# Shaping a minibinder against a SpoU-type methyltransferase

The starting design is a 94-residue minibinder that lays a helix and a strand against a bacterial protein containing a SpoU-type tRNA/rRNA methyltransferase domain. All structures and outcomes here are computed predictions, not laboratory measurements.

Target sequence: MIDNFENEYFGIGIQNGKTPENLGVLWRSAQNLGASFIFTIGNRYAKQACDTHNAVKAMPYFHYENFEEFYKHLPKGARLVGVELTENAQPLETFNHPRRCVYLLGAEDHGLSNAAIEKSHFLVKFKSELSLNVSVAGSIVMYDRGINKPRS

Starting binder: GKLYAIELPIPAIDDNQRRIIALAKTLKEKLPEYKFSIVVFGGEEEIFANIEIEDLTDEVVKKVKAVAEDFKENGPKFGSKKPFNFSQEVEQLN

This is the structural model for those sequences.
Amino acid sequence: MIDNFENEYFGIGIQNGKTPENLGVLWRSAQNLGASFIFTIGNRYAKQACDTHNAVKAMPYFHYENFEEFYKHLPKGARLVGVELTENAQPLETFNHPRRCVYLLGAEDHGLSNAAIEKSHFLVKFKSELSLNVSVAGSIVMYDRGINKPRS
Amino acid sequence: GKLYAIELPIPAIDDNQRRIIALAKTLKEKLPEYKFSIVVFGGEEEIFANIEIEDLTDEVVKKVKAVAEDFKENGPKFGSKKPFNFSQEVEQLN
Repeated sequence: MIDNFENEYFGIGIQNGKTPENLGVLWRSAQNLGASFIFTIGNRYAKQACDTHNAVKAMPYFHYENFEEFYKHLPKGARLVGVELTENAQPLETFNHPRRCVYLLGAEDHGLSNAAIEKSHFLVKFKSELSLNVSVAGSIVMYDRGINKPRS
Repeated sequence: GKLYAIELPIPAIDDNQRRIIALAKTLKEKLPEYKFSIVVFGGEEEIFANIEIEDLTDEVVKKVKAVAEDFKENGPKFGSKKPFNFSQEVEQLN
């Protein structure tokens, strides 16, 4: 099987998450929506992959102690896409997803750190009257990626 | 059942994360009959890619080790000039 990883992939993760249930939901969504990896920054959650009929698409989980360690290991050629409500963030519905990218979600109560915002190559936001649960936000981003095909 | 890990201590260099992801895909492709998860953690100098499986047997260990050793020699480099080196250790997690 030719490995398409060099040409197109994405990872998704949560910075400073506090609720293991959110990671579990995000993890299942990421597996189903084609993520190459899932990660956390800060808290480590030893979540075993659930056995499914499609176990051959099992996705590794990465834990990073802090943002600086995460950033050092950002795959070369990948773009960092932060999900954050700032003036500089662009609307998700018109966002052109990079072919190789890593999506970073902020914690439920605190959002992304200033370092994460500064280092992100792109910031995206939702048009939402209420803040979204982090796992819901991540699932929407990944689904949008699937229907808005990545550009080179 | 008892949870075990085949632990791969890997130097924390530029593109070993991508190589670990590719190793995960290779393991699933070559050993589709086994149900395992891959958990990666660690620090600045070494990272640990743990291949976690319940009720580990010597047969599974031998098969995983063989795939991982082949990948070490023949897997993608992603432009790295450094070898993808690691050892393999078995641990009981619970």

The binder's first helix covers target Phe5, Phe37, Pro60 and Phe62. Its second strand pairs with the target's backbone at Tyr61 and His63, and its loop residue Phe78 rests against target Phe5 and Glu6. Each variant carries substitutions in the binder and is compared with the template, the best design so far.

## The rim and the pairing strand

What happens when Asp14 goes to Tyr and Ser37 to Val, given that neither steadily touches the target? The variant is expected to reduce affinity greatly and is set aside. It has no reliable placement on the target, and the contacts do not explain why.

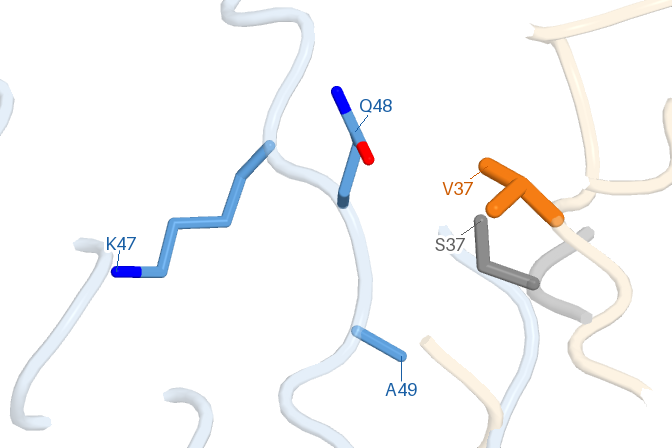
Ser37 to Val, overlaid on the template's pose near target Lys47, Gln48 and Ala49, with the old side chain gray, the new one orange and target residues blue. In every panel, a dashed line is a polar contact in that particular model; some don't hold up in repeat predictions, and the text doesn't count them.

Ala12 grazes target His73, and Lys28 leans on target Val56, so what follows from Ala12 to Val with Lys28 to Val? A large reduction in affinity is expected, and the template stays. No convincing pose emerges. Valine is short and a poor helix former, which may matter at position 28.

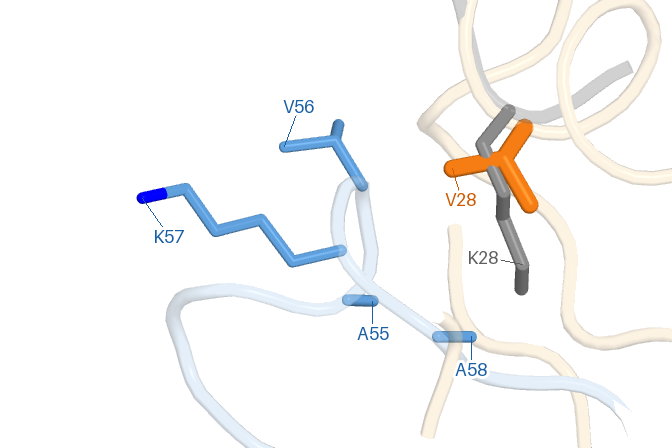
Lys28 to Val, overlaid on the template's pose beside target Ala55 through Ala58.

How does the binder respond to Pro9 to Lys and Asp14 to Glu, at positions without lasting target contact? This pair is expected to reduce affinity sharply and is dropped. The placement is uncertain, perhaps because proline helps shape the binder's first strand.

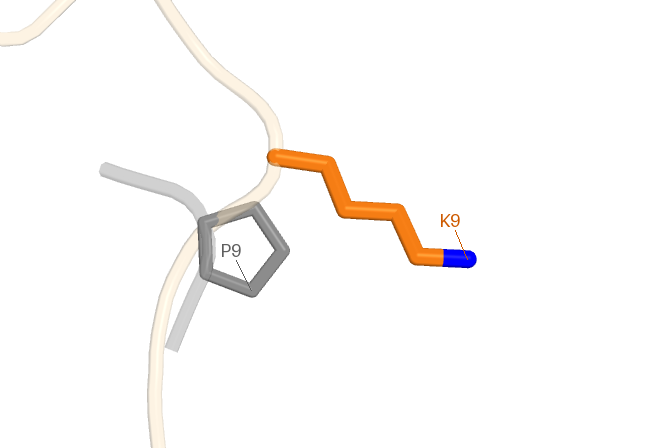
Pro9 to Lys, overlaid on the template's pose, with no target residue close enough to draw.

What if Asp14 to Glu is paired with Val39 to Ser, where the valine lies against target Tyr61? The variant is expected to enhance affinity and becomes the template. Glu14 makes no steady contact and Ser39 only brushes Tyr61, so the contacts leave the gain unexplained. Glu14 can evidently be accommodated, which casts suspicion on Lys9 in the previous variant.

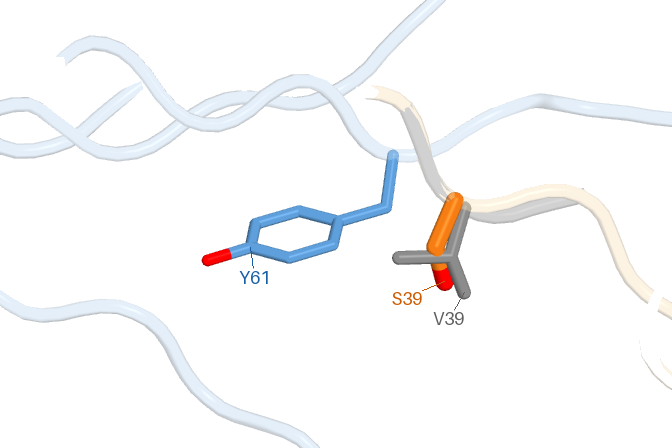
Val39 to Ser beside target Tyr61.

## The helix face and its surroundings

Ile21 sits among target Phe5, Phe37 and Phe62, while Glu91 has no steady partner, so what do Ile21 to Val and Glu91 to Lys do? Together they are expected to enhance affinity, and both are kept. Val21 meets target Ser36, Phe37, Pro60 and Phe62, and Lys91 stays unengaged. Binder Arg18 gains target Tyr9, though binder Gln17 loses its hydrogen bond to target Tyr64. A slightly smaller branched side chain may seat the helix better.

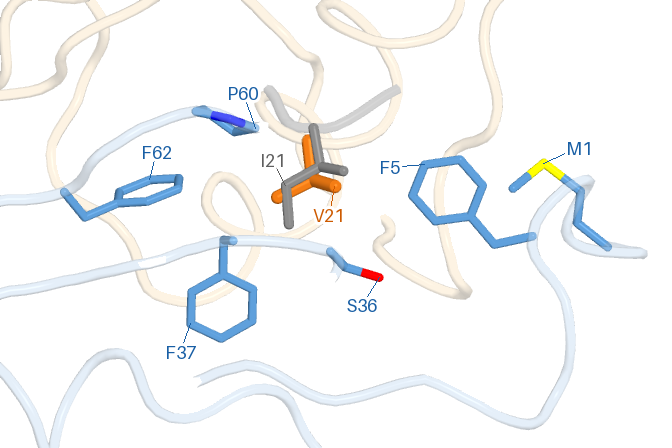
Ile21 to Val among target Phe5, Ser36, Phe37, Pro60 and Phe62.

Gln17 now touches target Phe37, Phe62 and Pro75, beside Val21's patch, so what comes of Gln17 to Leu with Val21 to Ala? The expected result is a large reduction in affinity, and the template stands. Leu17 keeps the same neighbors, but Ala21 reaches only target Phe5, and binder Lys28 leaves target Ala58. Alanine is probably too small to fill the patch, although losing the glutamine's polar tip could also contribute.

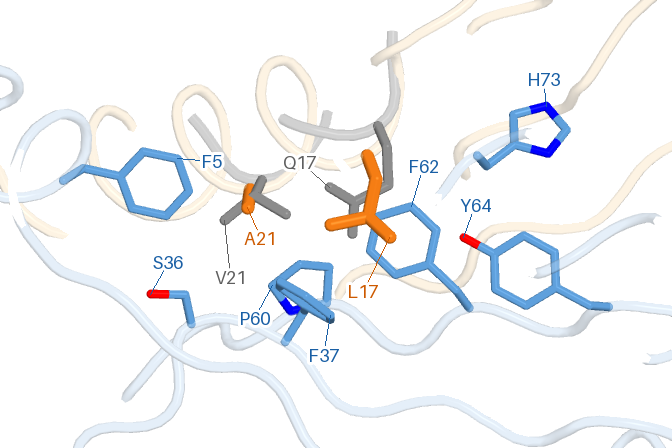
Gln17 to Leu and Val21 to Ala near target Phe5, Phe37, Phe62 and Tyr64.

What about Ala22 to Val and Ile38 to Gly, when the alanine touches target Phe5 and the isoleucine covers target Pro60 and pairs with Tyr61's backbone? They are expected to reduce affinity severely and are discarded. The binder cannot be placed with confidence. Glycine removes a hydrophobic side chain and makes a strand more flexible, a plausible cause.

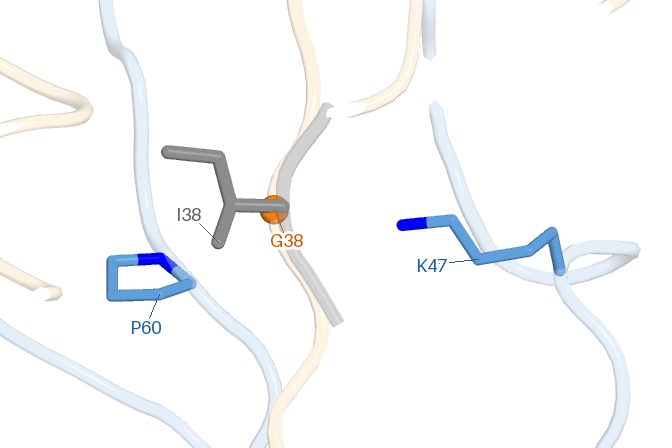
Ile38 to Gly, overlaid on the template's pose near target Lys47 and Pro60.

Arg18 forms a salt bridge with target Asp3 and touches Tyr9 and Pro75, while Gly79 skims target Met1, so how do Arg18 to Ile and Gly79 to Asn fare? This variant is expected to enhance affinity and takes over as the template. Ile18 gives up the salt bridge but nestles against target Tyr9, Phe37 and Pro75. Asn79 meets target Lys76 and hydrogen-bonds to Gly77's backbone. Binder Asp15 bonds to the backbone of target Lys76, and binder Gln17 regains target Tyr64. Both the hydrophobic fit and the polar bonds may help.

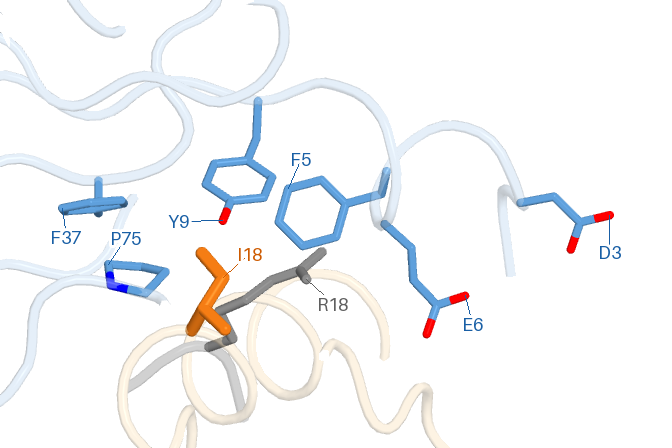
Arg18 to Ile near target Asp3, Tyr9, Phe37 and Pro75.

With Ile18 in that hollow and Ile47 grazing target His73, what is the effect of Ile18 to Trp and Ile47 to Gln? Affinity is expected to be much reduced, so neither is kept. Gln47 still only grazes His73, while Trp18 trades target Phe37 for Ile2 and Phe5. The pose shifts, parting binder Val21 from target Phe62 and binder Ala24 from target Pro60. The large ring probably pushes the helix out of its seat.

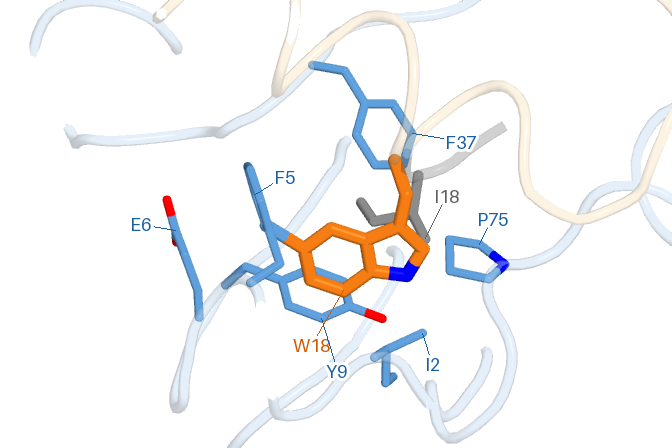
Ile18 to Trp near target Ile2, Phe5, Tyr9, Phe37 and Pro75.

## Loops, helix and strand around the aromatic patch

Glu14 brushes target Lys76, and Phe78 lies against target Phe5, Glu6 and Tyr9 with a backbone bond to Glu6, so what do Glu14 to Val and Phe78 to Ile bring? They are expected to reduce affinity, and the template holds. Val14 gains contact with target His73 and Lys76, but Ile78 retains only a touch on Glu6. Binder Pro76 and Lys77 also let go of that residue. The aromatic ring likely anchors this whole loop.

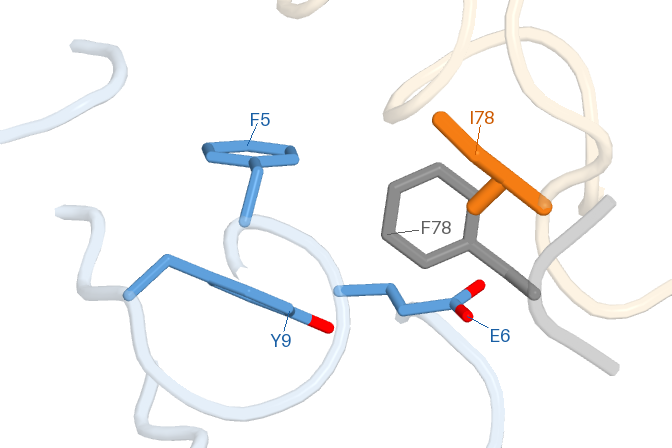
Phe78 to Ile beside target Phe5, Glu6 and Tyr9.

Glu29 has no steady partner and Glu52 forms a salt bridge with target Lys47, so what happens with Glu29 to Gln and Glu52 to Tyr? Affinity is expected to stay about the same, and the template is retained. Gln29 just reaches target Ile2, and Tyr52 skims target Ala49 and Thr52. The lost salt bridge appears dispensable, as exposed ones often are.

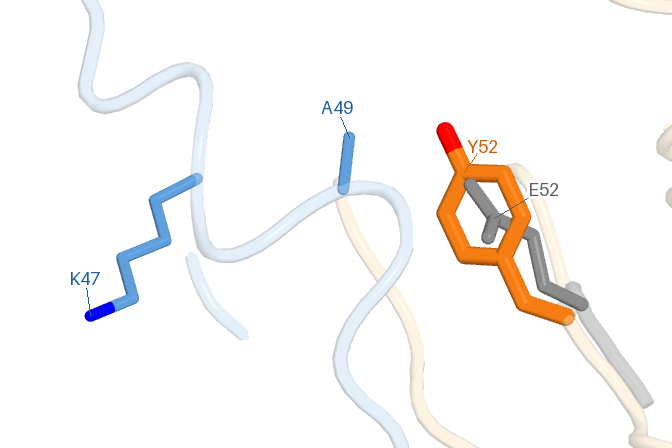
Glu52 to Tyr near target Lys47 and Ala49.

What if Glu29 to Gln accompanies Val21 to Ile, where the valine contacts target Phe5, Ser36, Phe37 and Phe62? The pair is expected to reduce affinity and is not adopted. Ile21 keeps those neighbors and Gln29 bonds to the backbone of target Met1, but binder Ile18 loses target Phe37 and binder Phe41 loses target His63. Since Gln29 appeared in a neutral variant, crowding by isoleucine's extra carbon is the likelier cause.

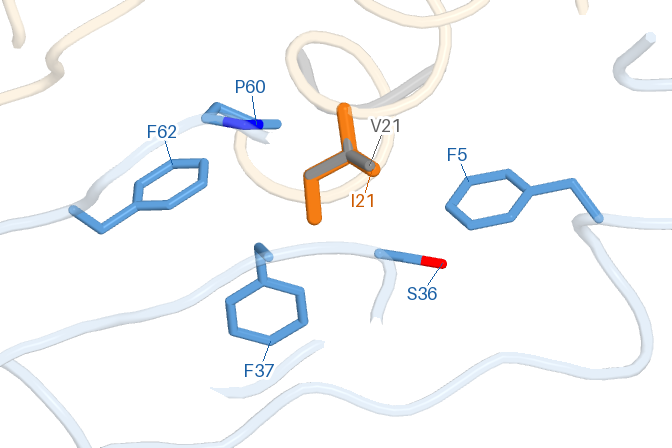
Val21 to Ile among target Phe5, Ser36, Phe37, Pro60 and Phe62.

Given Glu14's light touch on target Lys76 and Pro76's contact with target Glu6, how do Glu14 to Trp and Pro76 to His turn out? A steep reduction in affinity is expected, and both are left behind. Trp14 lies against Lys76 and His76 hydrogen-bonds to Glu6, yet binder Phe78 loses its backbone bond to Glu6 and binder Asn79 its bond to target Gly77. Proline may hold the loop in shape, though the bulky tryptophan could share responsibility.

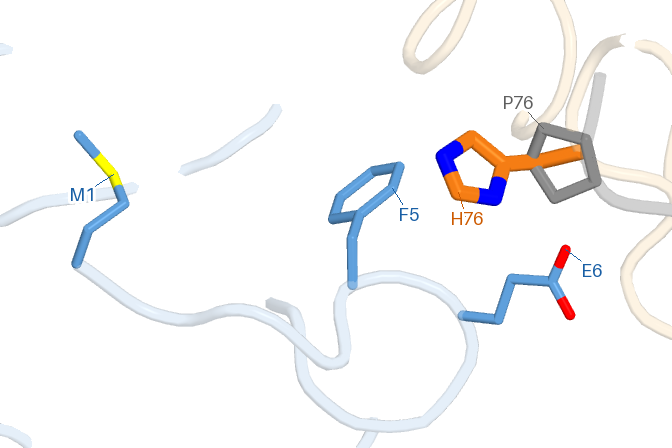
Pro76 to His near target Met1, Phe5 and Glu6.

Ala12 grazes target His73, while Lys28 bonds to target Val56's backbone and touches Lys57, so what results from Ala12 to Ile and Lys28 to Gln? The variant is expected to leave affinity essentially unchanged and does not replace the template. Ile12 remains marginal, and Gln28 bonds to the backbone of target Ala58 instead. Binder Gln17 exchanges target Tyr64 and His73 for Phe37. A long polar side chain may suffice at position 28, which would fit the earlier result with valine.

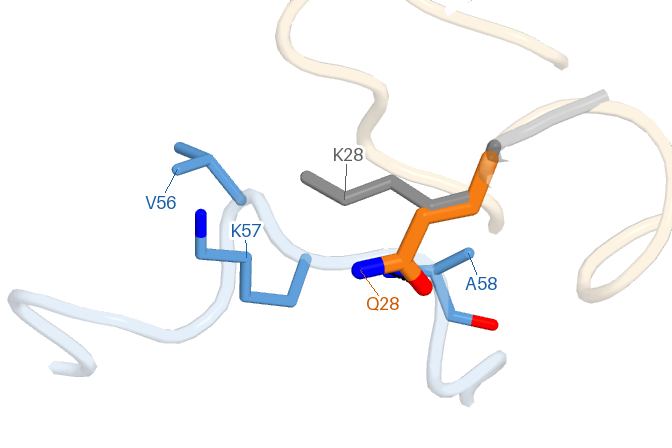
Lys28 to Gln beside target Val56, Lys57 and Ala58.

Val40 touches target Phe62 and pairs with the backbone of Tyr61 and His63, while Gly43 skims target Glu69, so what follows Val40 to Tyr and Gly43 to Arg? They are expected to reduce affinity substantially, and the template remains. Tyr40 contacts Pro60 and Phe62 and stays paired with Tyr61, but no longer with His63, which binder Phe41 also loses. Arg43 forms no salt bridge with Glu69. The ring may pry the strands apart, or the loop may need glycine's flexibility.

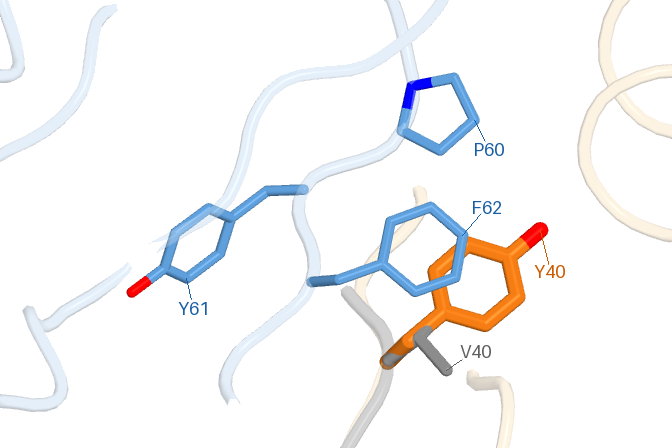
Val40 to Tyr beside target Pro60, Tyr61 and Phe62.

## The interface as a whole

The best design carries Asp14 to Glu, Arg18 to Ile, Ile21 to Val, Val39 to Ser, Gly79 to Asn and Glu91 to Lys. Its interface is confidently predicted, and these substitutions are expected to enhance affinity greatly over the start.

Best binder: GKLYAIELPIPAIEDNQIRIVALAKTLKEKLPEYKFSISVFGGEEEIFANIEIEDLTDEVVKKVKAVAEDFKENGPKFNSKKPFNFSQEVKQLN

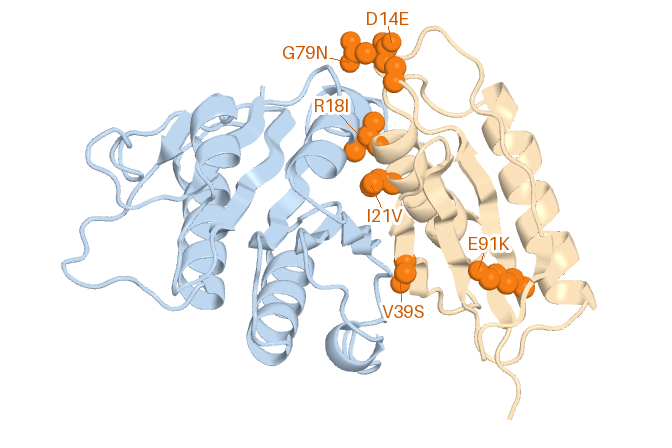
The whole final complex, with the target pale blue, the binder pale orange and side chains that differ from the start as orange spheres.

Because substitutions come in pairs, lessons about single positions are inferences. The predictions favor compact hydrophobic side chains on the binder's helix: Ile18 against target Tyr9, Phe37 and Pro75, and Val21 against target Phe5, Phe37 and Phe62. They favor Ile38 and Val40 on a strand paired with target Tyr61 and His63. In the binder's loop they favor rigid Pro76, aromatic Phe78 against target Phe5 and Tyr9, and polar Asn79 bonded to target Gly77. Polar side chains suit the rim at binder positions 15, 17 and 28, while the salt bridges from positions 18 and 52 seem expendable.

The predictions disfavor variants with large rings at binder positions 14, 18 or 40, alanine or isoleucine at 21, or glycine at 38, and those that replace Pro9, Pro76 or Phe78. New contacts appear to count for little when they disturb the helix's seat, the strand pairing or the loop's hold on the target.